A surface that mixes polar and charged side chains with a few nonpolar ones poses a problem of compensation: whatever a binder covers must give up its water, and buried polar groups need new partners. The site studied here, made of helices and loops on the transcriptional regulatory protein ComA from Bacilli, was such a surface, and the binder was an antibody Fv. Every structure and effect on binding described below was predicted by computation, not measured.

Target sequence: MESMISQDDPLSPQEKRILLGKSNQDIADTLYLSNGAVRNYTSSIFNKLSANNRVEAARIAKDKGWL

Starting design: VH: QVQLVQSGAEVKKPGSSVKVSCKASGGSFTRYPIHWVRQAPGQGLEWIGRINLLLDTTNYNQKFKGRATITADKSTSTAYMELSSLRSEDTAVYYCARDGVEPYVGFAYWGQGTLVTVSS VL: QIQLTQSPSSLSASVGDRVTITCSASSSVLNMYWYQQKPGKAPKAWIYYTDNLASGVPSRFSGSGSGTDYTLTISSLQPEDFATYYCQQNGGTSGTFGGGTKVEIK

Predicted starting complex, target first:
């Protein structure tokens, strides 16, 4: 997972897919993950990006060129 | 293994300031936020703020805005928290803490704590 | 900023008792985190994302809740469980803690 992140890009391909998803349920269905796993990944990404919600996290990532 | 080692105990007079250090090892220093939390004797945990070196941002508990300053030195992997205009109620143990990576468990890594005593 | 209210602030219980600690958020949150702290030591991560036990945490501990109301439960209290427990909302821009619940031996 971390081997796919550049030195300047902290987000894995899966983390990016989670950020661009419409809802936790849609992400869970699309990536074949439990809802619990999606919530845990989401919380981890939000904390990594110091964001309060998916919209803010995605905006931060886009502004940095990671999306 | 991630380790956080803090500077030693300090005794300060009211009106002065204190700067506590937190040296990180065993993990990526810049990829996850470093938080500061304090605990007055017999009291609960109180979040002071955090620094996110990935984003070059800081955020503070409103209670401490204007008095607390959180900085870091990437070359030494050391975070700092400075609290100014000290009062007796600032007497507390000050902790640095960092998020866990996998699984995400909240603040998984804590420093040993730094006792700051403010006495007249 | 979200405020967390823990209840009770302290309790006395005997070994073997079932103990329930509550944490109420001022507005709806996605998850709740819990820490155990013993005197003179840094807190330890205990329960993450509402109902997952951190590594090494005994199965007698459980967490539950959603929205604004969360609980930590100890099904059969043991001597090593006497500590203070804190809930935390760990959002991206803040790390608000509850006031703590001290669990003491009767």
């Amino acid at each position: 997972m971390e081997s796919m992140i550049s030195q300047d890009d902290p987000l894995s391909p899966q983390e990016k897919r989670i950020l661009l998803g419409k809802s936790n349920q849609d992400i869970a269905d699309t990536l074949y993950l439990s809802n619990g796993a999606v919530r845990n990944y989401t919380s981890s990404i939000f904390n990594k990006l110091s964001a309060n919600n998916r919209v803010e996290a995605a905006r931060i990532a886009k502004d940095k060129g990671w999306l | 293994q991630v380790q956080l080692v803090q500077s030693g105990a300090e005794v300060k007079k009211p009106g002065s300031s204190v700067k506590v250090s937190c040296k990180a090892s065993g993990g990526s220093f810049t990829r996850y936020p470093i938080h500061w939390v304090r605990q007055a004797p017999g009291q609960g945990l109180e979040w002071i703020g955090r620094i996110n070196l990935l984003l070059d941002t800081t955020n503070y508990n409103q209670k401490f805005k204007g008095r607390a300053t959180i900085t870091a030195d990437k070359s030494t992997s050391t975070a700092y928290m400075e609290l100014s205009s000290l009062r007796s109620e600032d007497t507390a143990v000050y902790y640095c803490a960092r998020d866990g990576v996998e699984p995400y468990v909240g603040f998984a890594y804590w420093g040993q704590g730094t006792l700051v005593t403010v006495s007249s | 900023q979200i405020q967390l209210t823990q209840s009770p602030s302290s309790l006395s219980a005997s070994v073997g008792d079932r103990v329930t600690i509550t944490c109420s958020a001022s507005s709806s949150v996605l998850n709740m985190y819990w820490y155990q702290q013993k005197p003179g030591k840094a807190p330890k991560a205990w329960i993450y994302y509402t109902d997952n036990l951190a590594s090494g945490v005994p199965s007698r501990f459980s967490g539950s809740g959603s929205g604004t109301d969360y609980t930590l439960t100890i099904s059969s209290l043991q001597p090593e469980d006497f500590a203070t427990y804190y809930c935390q909302q760990n959002g991206g821009t803040s790390g608000t803690f509850g006031g703590g619940t001290k669990v003491e031996i009767k």

Antibody residues are labelled HC (heavy chain) or LC (light chain), and unlabelled residues belong to ComA. Numbering is sequential along each chain. Each round was compared with the baseline, the best design up to that point.

In round 1, the mutation HC N52L was computed to be unfavorable. HC Asn52 had formed hydrogen bonds to Ser50 and the backbone of Lys48. Leucine is similar in size but its side chain can make neither bond, a likely reason for the loss, although the variant could not be placed reliably on the target.

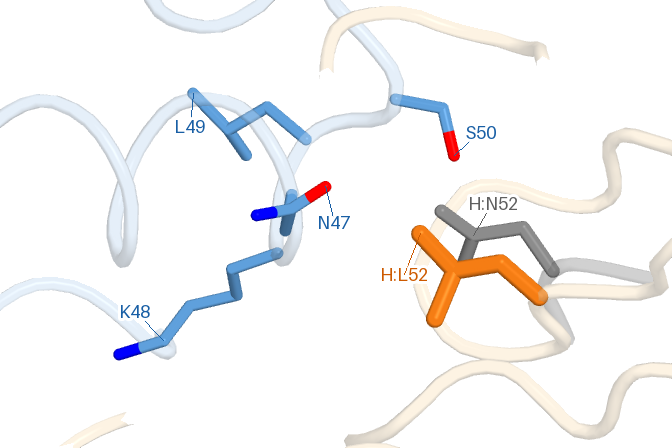
HC N52L laid onto the baseline pose, with the old side chain gray, the new one orange, and target Asn47, Lys48, Leu49 and Ser50 blue. In every panel, a dashed line is a polar contact in that particular model; the text follows the consensus of the predictions, so the two can differ.

Round 2 combined HC R31N, N52T and L55F, and computed binding went down sharply. HC Arg31 had only grazed the target, but the other mutations replaced the hydrogen-bonding HC Asn52 and also HC Leu55, which had nestled against Leu49, Ile60, Lys64 and Trp66. The new contacts remained uncertain.

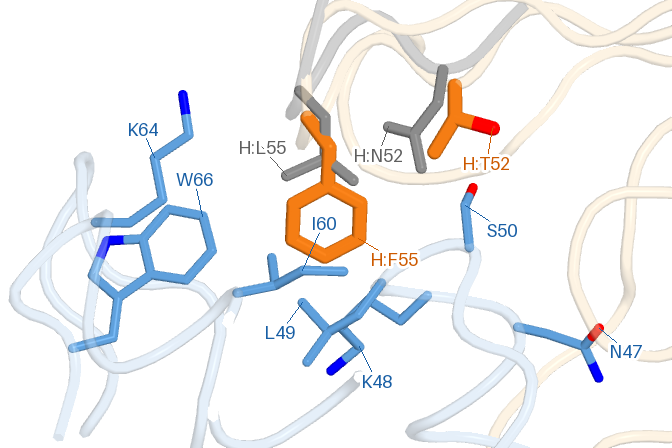
HC L55F and N52T laid onto the baseline pose, near target Lys48, Ser50, Ile60 and Trp66.

The calculation strongly disfavored HC P33N, D99I and V101R in round 3. The original residues had made only glancing contacts around Ser44, Asn47 and Ser50, and no dependable bound structure emerged, so the contacts did not explain the loss.

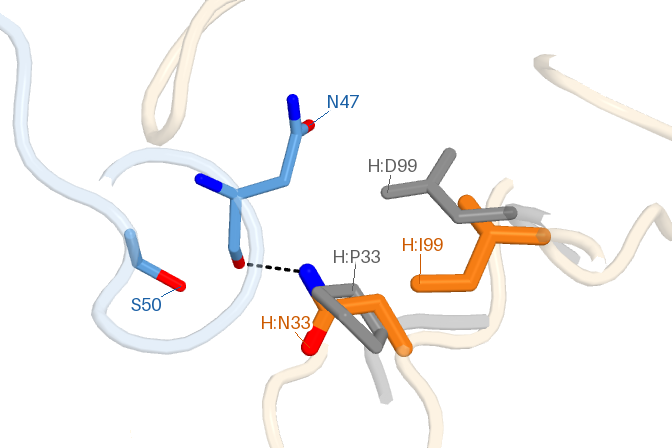
HC P33N and D99I with target Asn47 and Ser50.

In round 4, HC R31F and N52E with LC T93Q were expected to reduce affinity greatly. Two polar attachments were altered at once, that of HC Asn52 to Lys48 and Ser50 and that of LC Thr93 to target Asn52. Longer side chains may have fitted these spots poorly, but the model was too uncertain to show it.

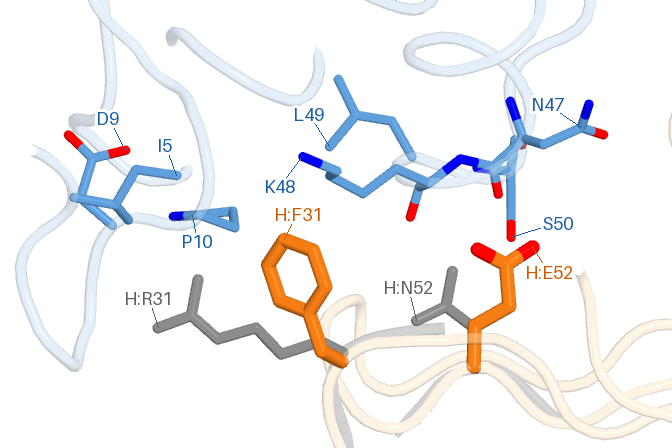
HC R31F and N52E laid onto the baseline pose, near target Asp9, Pro10, Lys48 and Ser50.

Round 5 introduced HC N52K with LC Y49N and G92K, a set computed to be highly unfavorable. Besides HC Asn52, it replaced LC Tyr49, which had lain against Arg39 and hydrogen-bonded to it, and LC Gly92, whose backbone had paired with that of Ala51. The lysines may have been hard to accommodate, though their placement was unresolved.

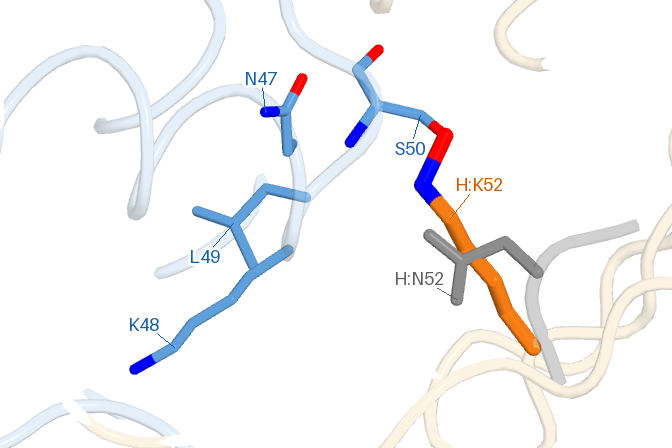
HC N52K with target Asn47, Lys48, Leu49 and Ser50.

In round 6, LC G95H was expected to enhance affinity, and it entered the baseline. The glycine had made no lasting target contact, whereas the histidine just reached Asn47. HC Arg50 also gained a hydrogen bond to Ser50, suggesting that the added side chain acted partly by positioning its neighbors.

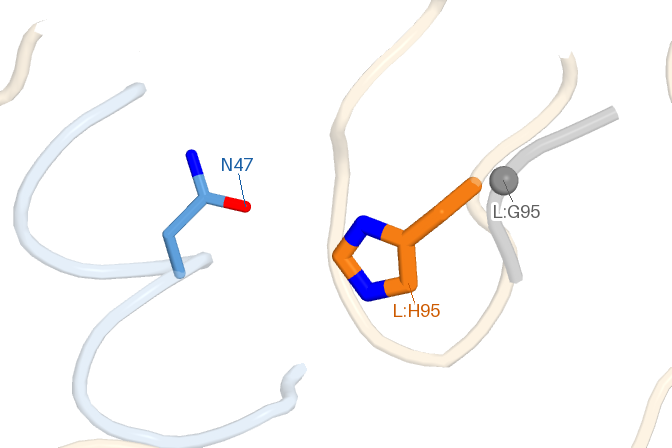
LC G95H beside target Asn47.

Round 7, comprising HC D99P with LC N52L and T93V, was expected to hurt considerably. HC Asp99 and LC Asn52 had been marginal contacts, but LC Thr93 had hydrogen-bonded to target Asn52 through both backbone and side chain. Valine keeps threonine's shape without its hydroxyl, one possible cause in a variant that gave no trustworthy complex.

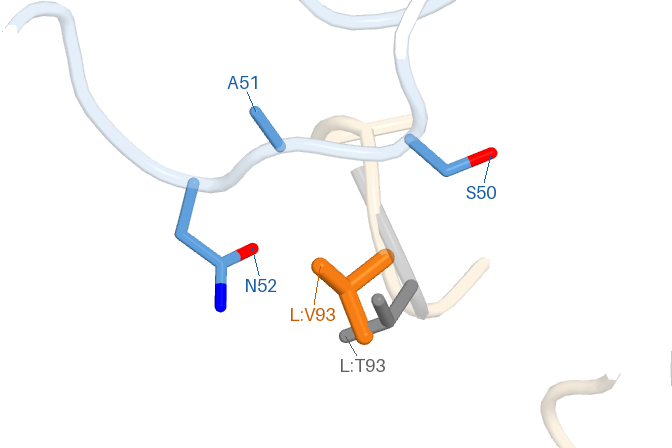
LC T93V with target Ser50, Ala51 and Asn52.

With HC Y32T and R50S and LC N31Y in round 8, computed binding went down steeply. HC Tyr32 had rested on Lys48, HC Arg50 had bonded to Ser50, and LC Asn31 had bonded to Arg39, Asn40 and Ser43. The binding geometry became uncertain; plausibly serine was too short, or tyrosine too bulky, to preserve those bonds.

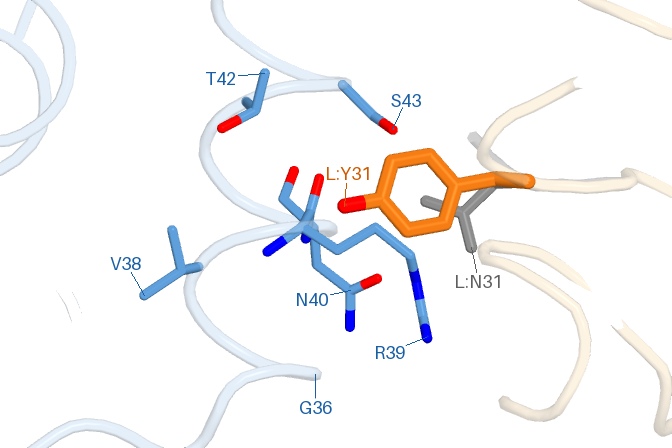
LC N31Y laid onto the baseline pose, near target Arg39, Asn40 and Ser43.

HC T30N, N52E and L55Y, tested in round 9, were heavily disfavored by the calculation. HC Thr30 had merely brushed Asp8, so disruption of the bond from HC Asn52 to Ser50, or of the packing around HC Leu55, seemed the likelier cause. No reliable structure was available to confirm this.

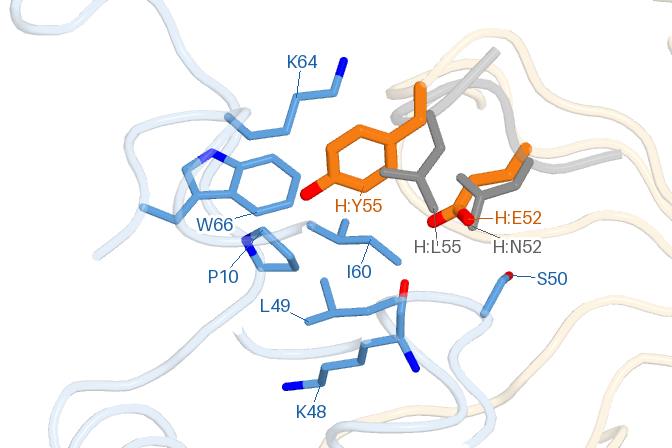
HC L55Y and N52E laid onto the baseline pose, near target Leu49, Ser50, Ile60 and Trp66.

Round 10 tested HC L55Y alone, and it was expected to reduce affinity. The tyrosine kept contact with Ile60 and Lys64 but lost Leu49 and Trp66, while elsewhere LC Asn31 gained packing against Arg39. This largely nonpolar patch apparently suited a compact, branched side chain better than a long ring with a polar tip.

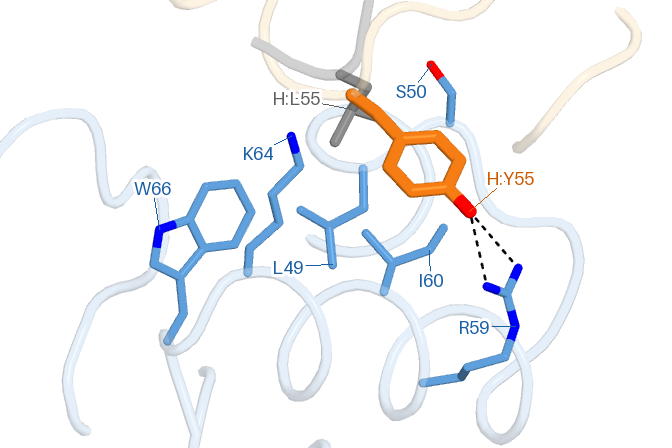
HC L55Y with target Leu49, Ile60, Lys64 and Trp66.

Round 11 combined HC L53P and D99E with LC T50D; computed binding went up, and all three were carried forward. LC Asp50 formed a salt bridge with Arg39 where threonine had made no stable contact, and HC Glu99 pressed more fully against Asn47. HC position 53 stayed off the target. Elsewhere, HC Arg50 gained hydrogen bonds to Asn47, while the losses included a salt bridge from HC Glu102 to Lys48. Charge pairing at Arg39 was a reasonable explanation, but it was not isolated.

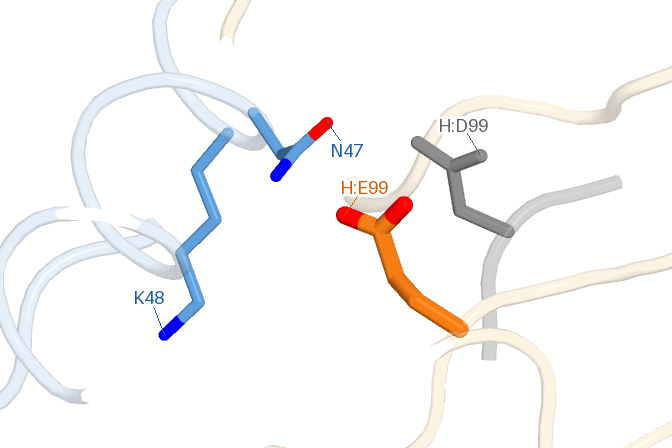
HC D99E with target Asn47 and Lys48.

In round 12, HC R31W and L55Q with LC L30N were computed to be very unfavorable. HC Arg31 had bonded to the backbone of Asp9, HC Leu55 had covered its nonpolar patch, and LC Leu30 had lain against Thr42 and Phe46. Exchanging both leucines for amides probably sacrificed hydrophobic burial, although the new arrangement could not be established.

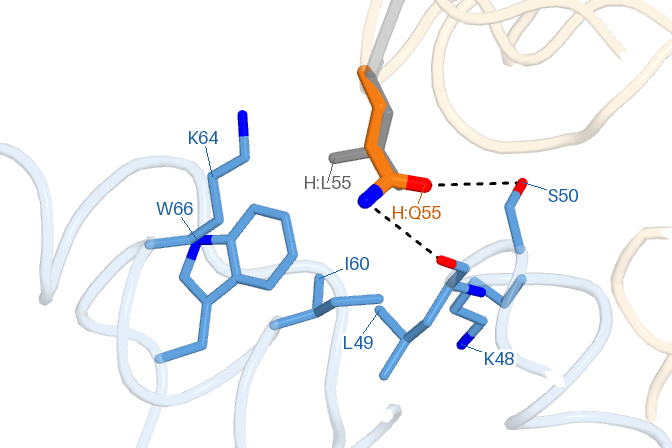
HC L55Q with target Leu49, Ile60, Lys64 and Trp66.

HC N52T, L54M and Y104T, in round 13, were expected to reduce affinity markedly. HC Thr52 lacked the bonds to Lys48 and Ser50, and HC Met54 kept Asp8 and Pro10 but lost Trp66. HC Thr104 retained a backbone bond to Asn40, without the tyrosine's bond to Asn47 or its packing across Asn40, Ser43 and Ser44. New contacts elsewhere, including HC Asn59 with Ser50, evidently did not compensate.

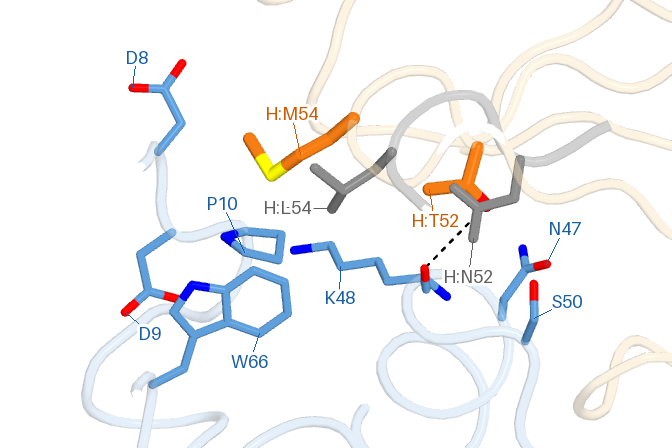
HC L54M and N52T with target Asp8, Pro10, Lys48, Ser50 and Trp66.

Round 14 brought HC P33D and V101E with LC H95F, which the calculation strongly disfavored. LC His95 had by then been hydrogen-bonded to Asn47, a role that phenylalanine cannot fill. Burying two new carboxylates may also have been costly, but the variant had no well-defined binding mode.

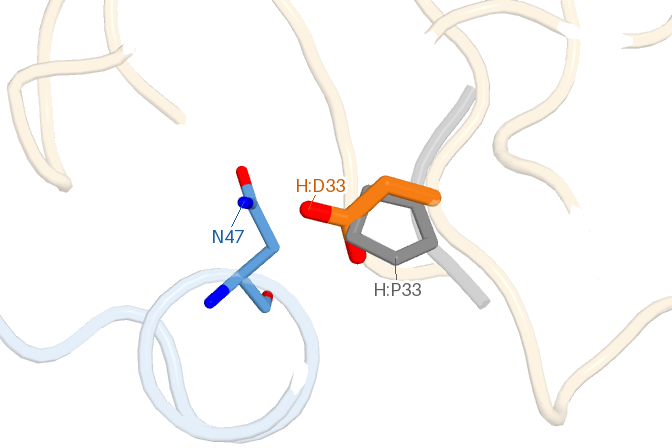
HC P33D laid onto the baseline pose, beside target Asn47.

In round 15, HC Y32R, H35L and E99D were computed to be favorable and joined the baseline. HC Arg32 kept the packing against Lys48 and added hydrogen bonds to the side chain and backbone of Ser44, perhaps offsetting the closeness of two positive charges. The restored HC Asp99 bonded to Asn47, and HC Pro33 settled against that residue, while LC His95 lost its bond there. HC position 35 had no sustained target contact before or after. The gain could be assigned only to the set.

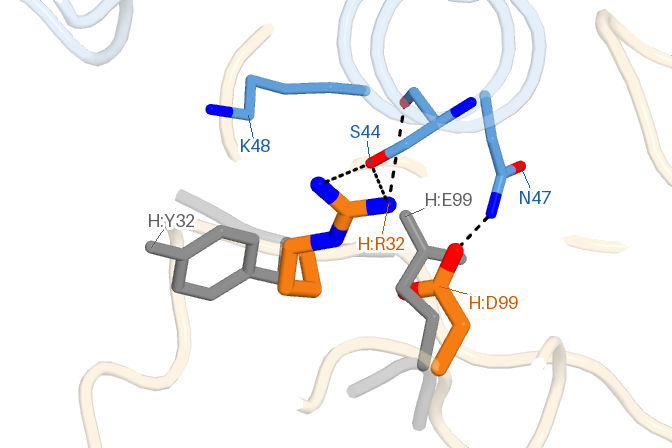
HC Y32R and E99D with target Ser44, Asn47 and Lys48.

LC G92A, the sole mutation of round 16, was expected to hurt. Glycine had lightly touched Phe46, Asn47, Ala51 and target Asn52, whereas alanine packed against the last of these. The contacts gave no clear reason, though this turn of the loop may have required glycine's small size or flexibility.

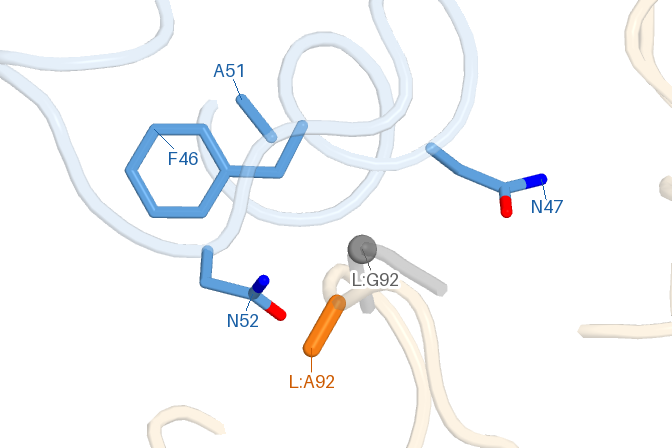
LC G92A with target Phe46, Asn47, Ala51 and Asn52.

After HC P33H and T57L and LC Y33S in round 17, computed binding went down substantially. HC His33 gained a bond to the backbone of Asn47, and HC position 57 still only skimmed Ser50. However, LC Ser33 lost the tyrosine's bond to Asn40 and its packing against Ser43, and HC Arg32 lost its bonds to Ser44. Such losses presumably outweighed the gains.

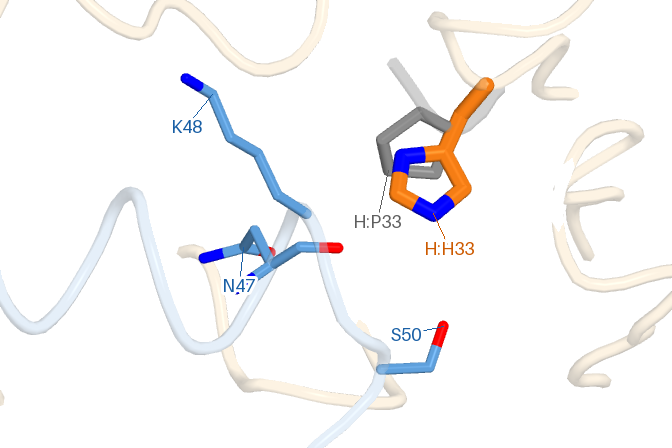
HC P33H with target Asn47, Lys48 and Ser50.

Round 18 joined HC D56Y to LC D50Q and T93L, and was computed to be highly unfavorable. Neutral LC Gln50 gave up the salt bridge to Arg39, and LC Leu93 packed along the target loop without threonine's hydrogen bonds to target Asn52. HC position 56 remained out of contact, so the lost polar interactions were the likelier cause.

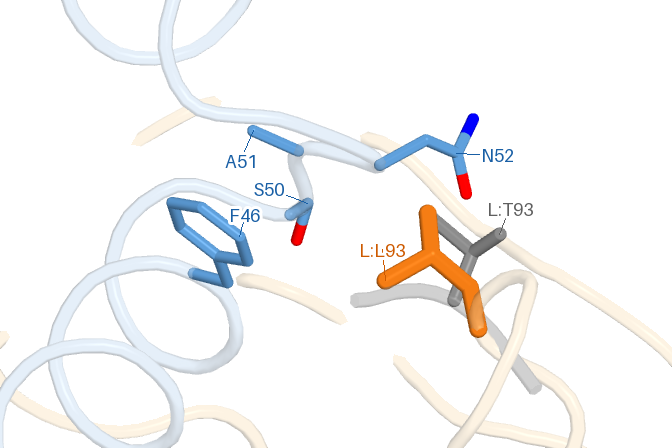
LC T93L with target Phe46, Ser50, Ala51 and Asn52.

The best design overall was the baseline from round 15, which carried HC Y32R, H35L and L53P with LC T50D and G95H. It was predicted to bind far better than the start, with moderate confidence in its modelled interface.

Final design: VH: QVQLVQSGAEVKKPGSSVKVSCKASGGSFTRRPILWVRQAPGQGLEWIGRINPLLDTTNYNQKFKGRATITADKSTSTAYMELSSLRSEDTAVYYCARDGVEPYVGFAYWGQGTLVTVSS VL: QIQLTQSPSSLSASVGDRVTITCSASSSVLNMYWYQQKPGKAPKAWIYYDDNLASGVPSRFSGSGSGTDYTLTISSLQPEDFATYYCQQNGGTSHTFGGGTKVEIK

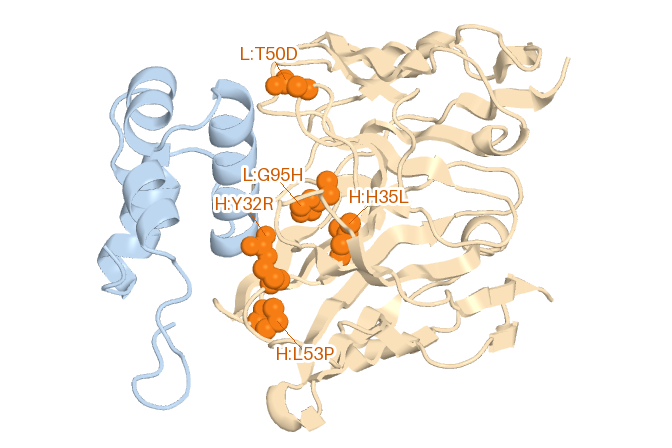
The whole final complex, with ComA pale blue, the antibody pale orange, and side chains that differ from the start as orange spheres.

Taken together, the predictions favored closely fitted polar partners flanked by aliphatic packing. Target Asn47 received hydrogen bonds from HC Arg50, Asp99 and Tyr104, and target Ser50 from HC Arg50 and Asn52. The hydroxyl of LC Thr93 served target Asn52, while LC Asn31 and Tyr33 engaged the helix bearing Arg39, Asn40 and Ser43. Leucines covered the nonpolar parts: HC Leu54 and Leu55 around target Trp66, and LC Leu30 at Phe46.

Single mutations gave the clearest predicted preferences: asparagine over leucine at HC 52, leucine over tyrosine at HC 55, glycine over alanine at LC 92, and histidine over glycine at LC 95. An acid at LC 50 facing Arg39, a long hydrogen-bond donor at HC 32 reaching Ser44, and tyrosines at HC 104 and LC 33 were supported only in combinations. The calculations generally disfavored designs that replaced hydrogen-bonding groups with nonpolar ones, trimmed those two tyrosines, or put aromatic or polar side chains at HC 55.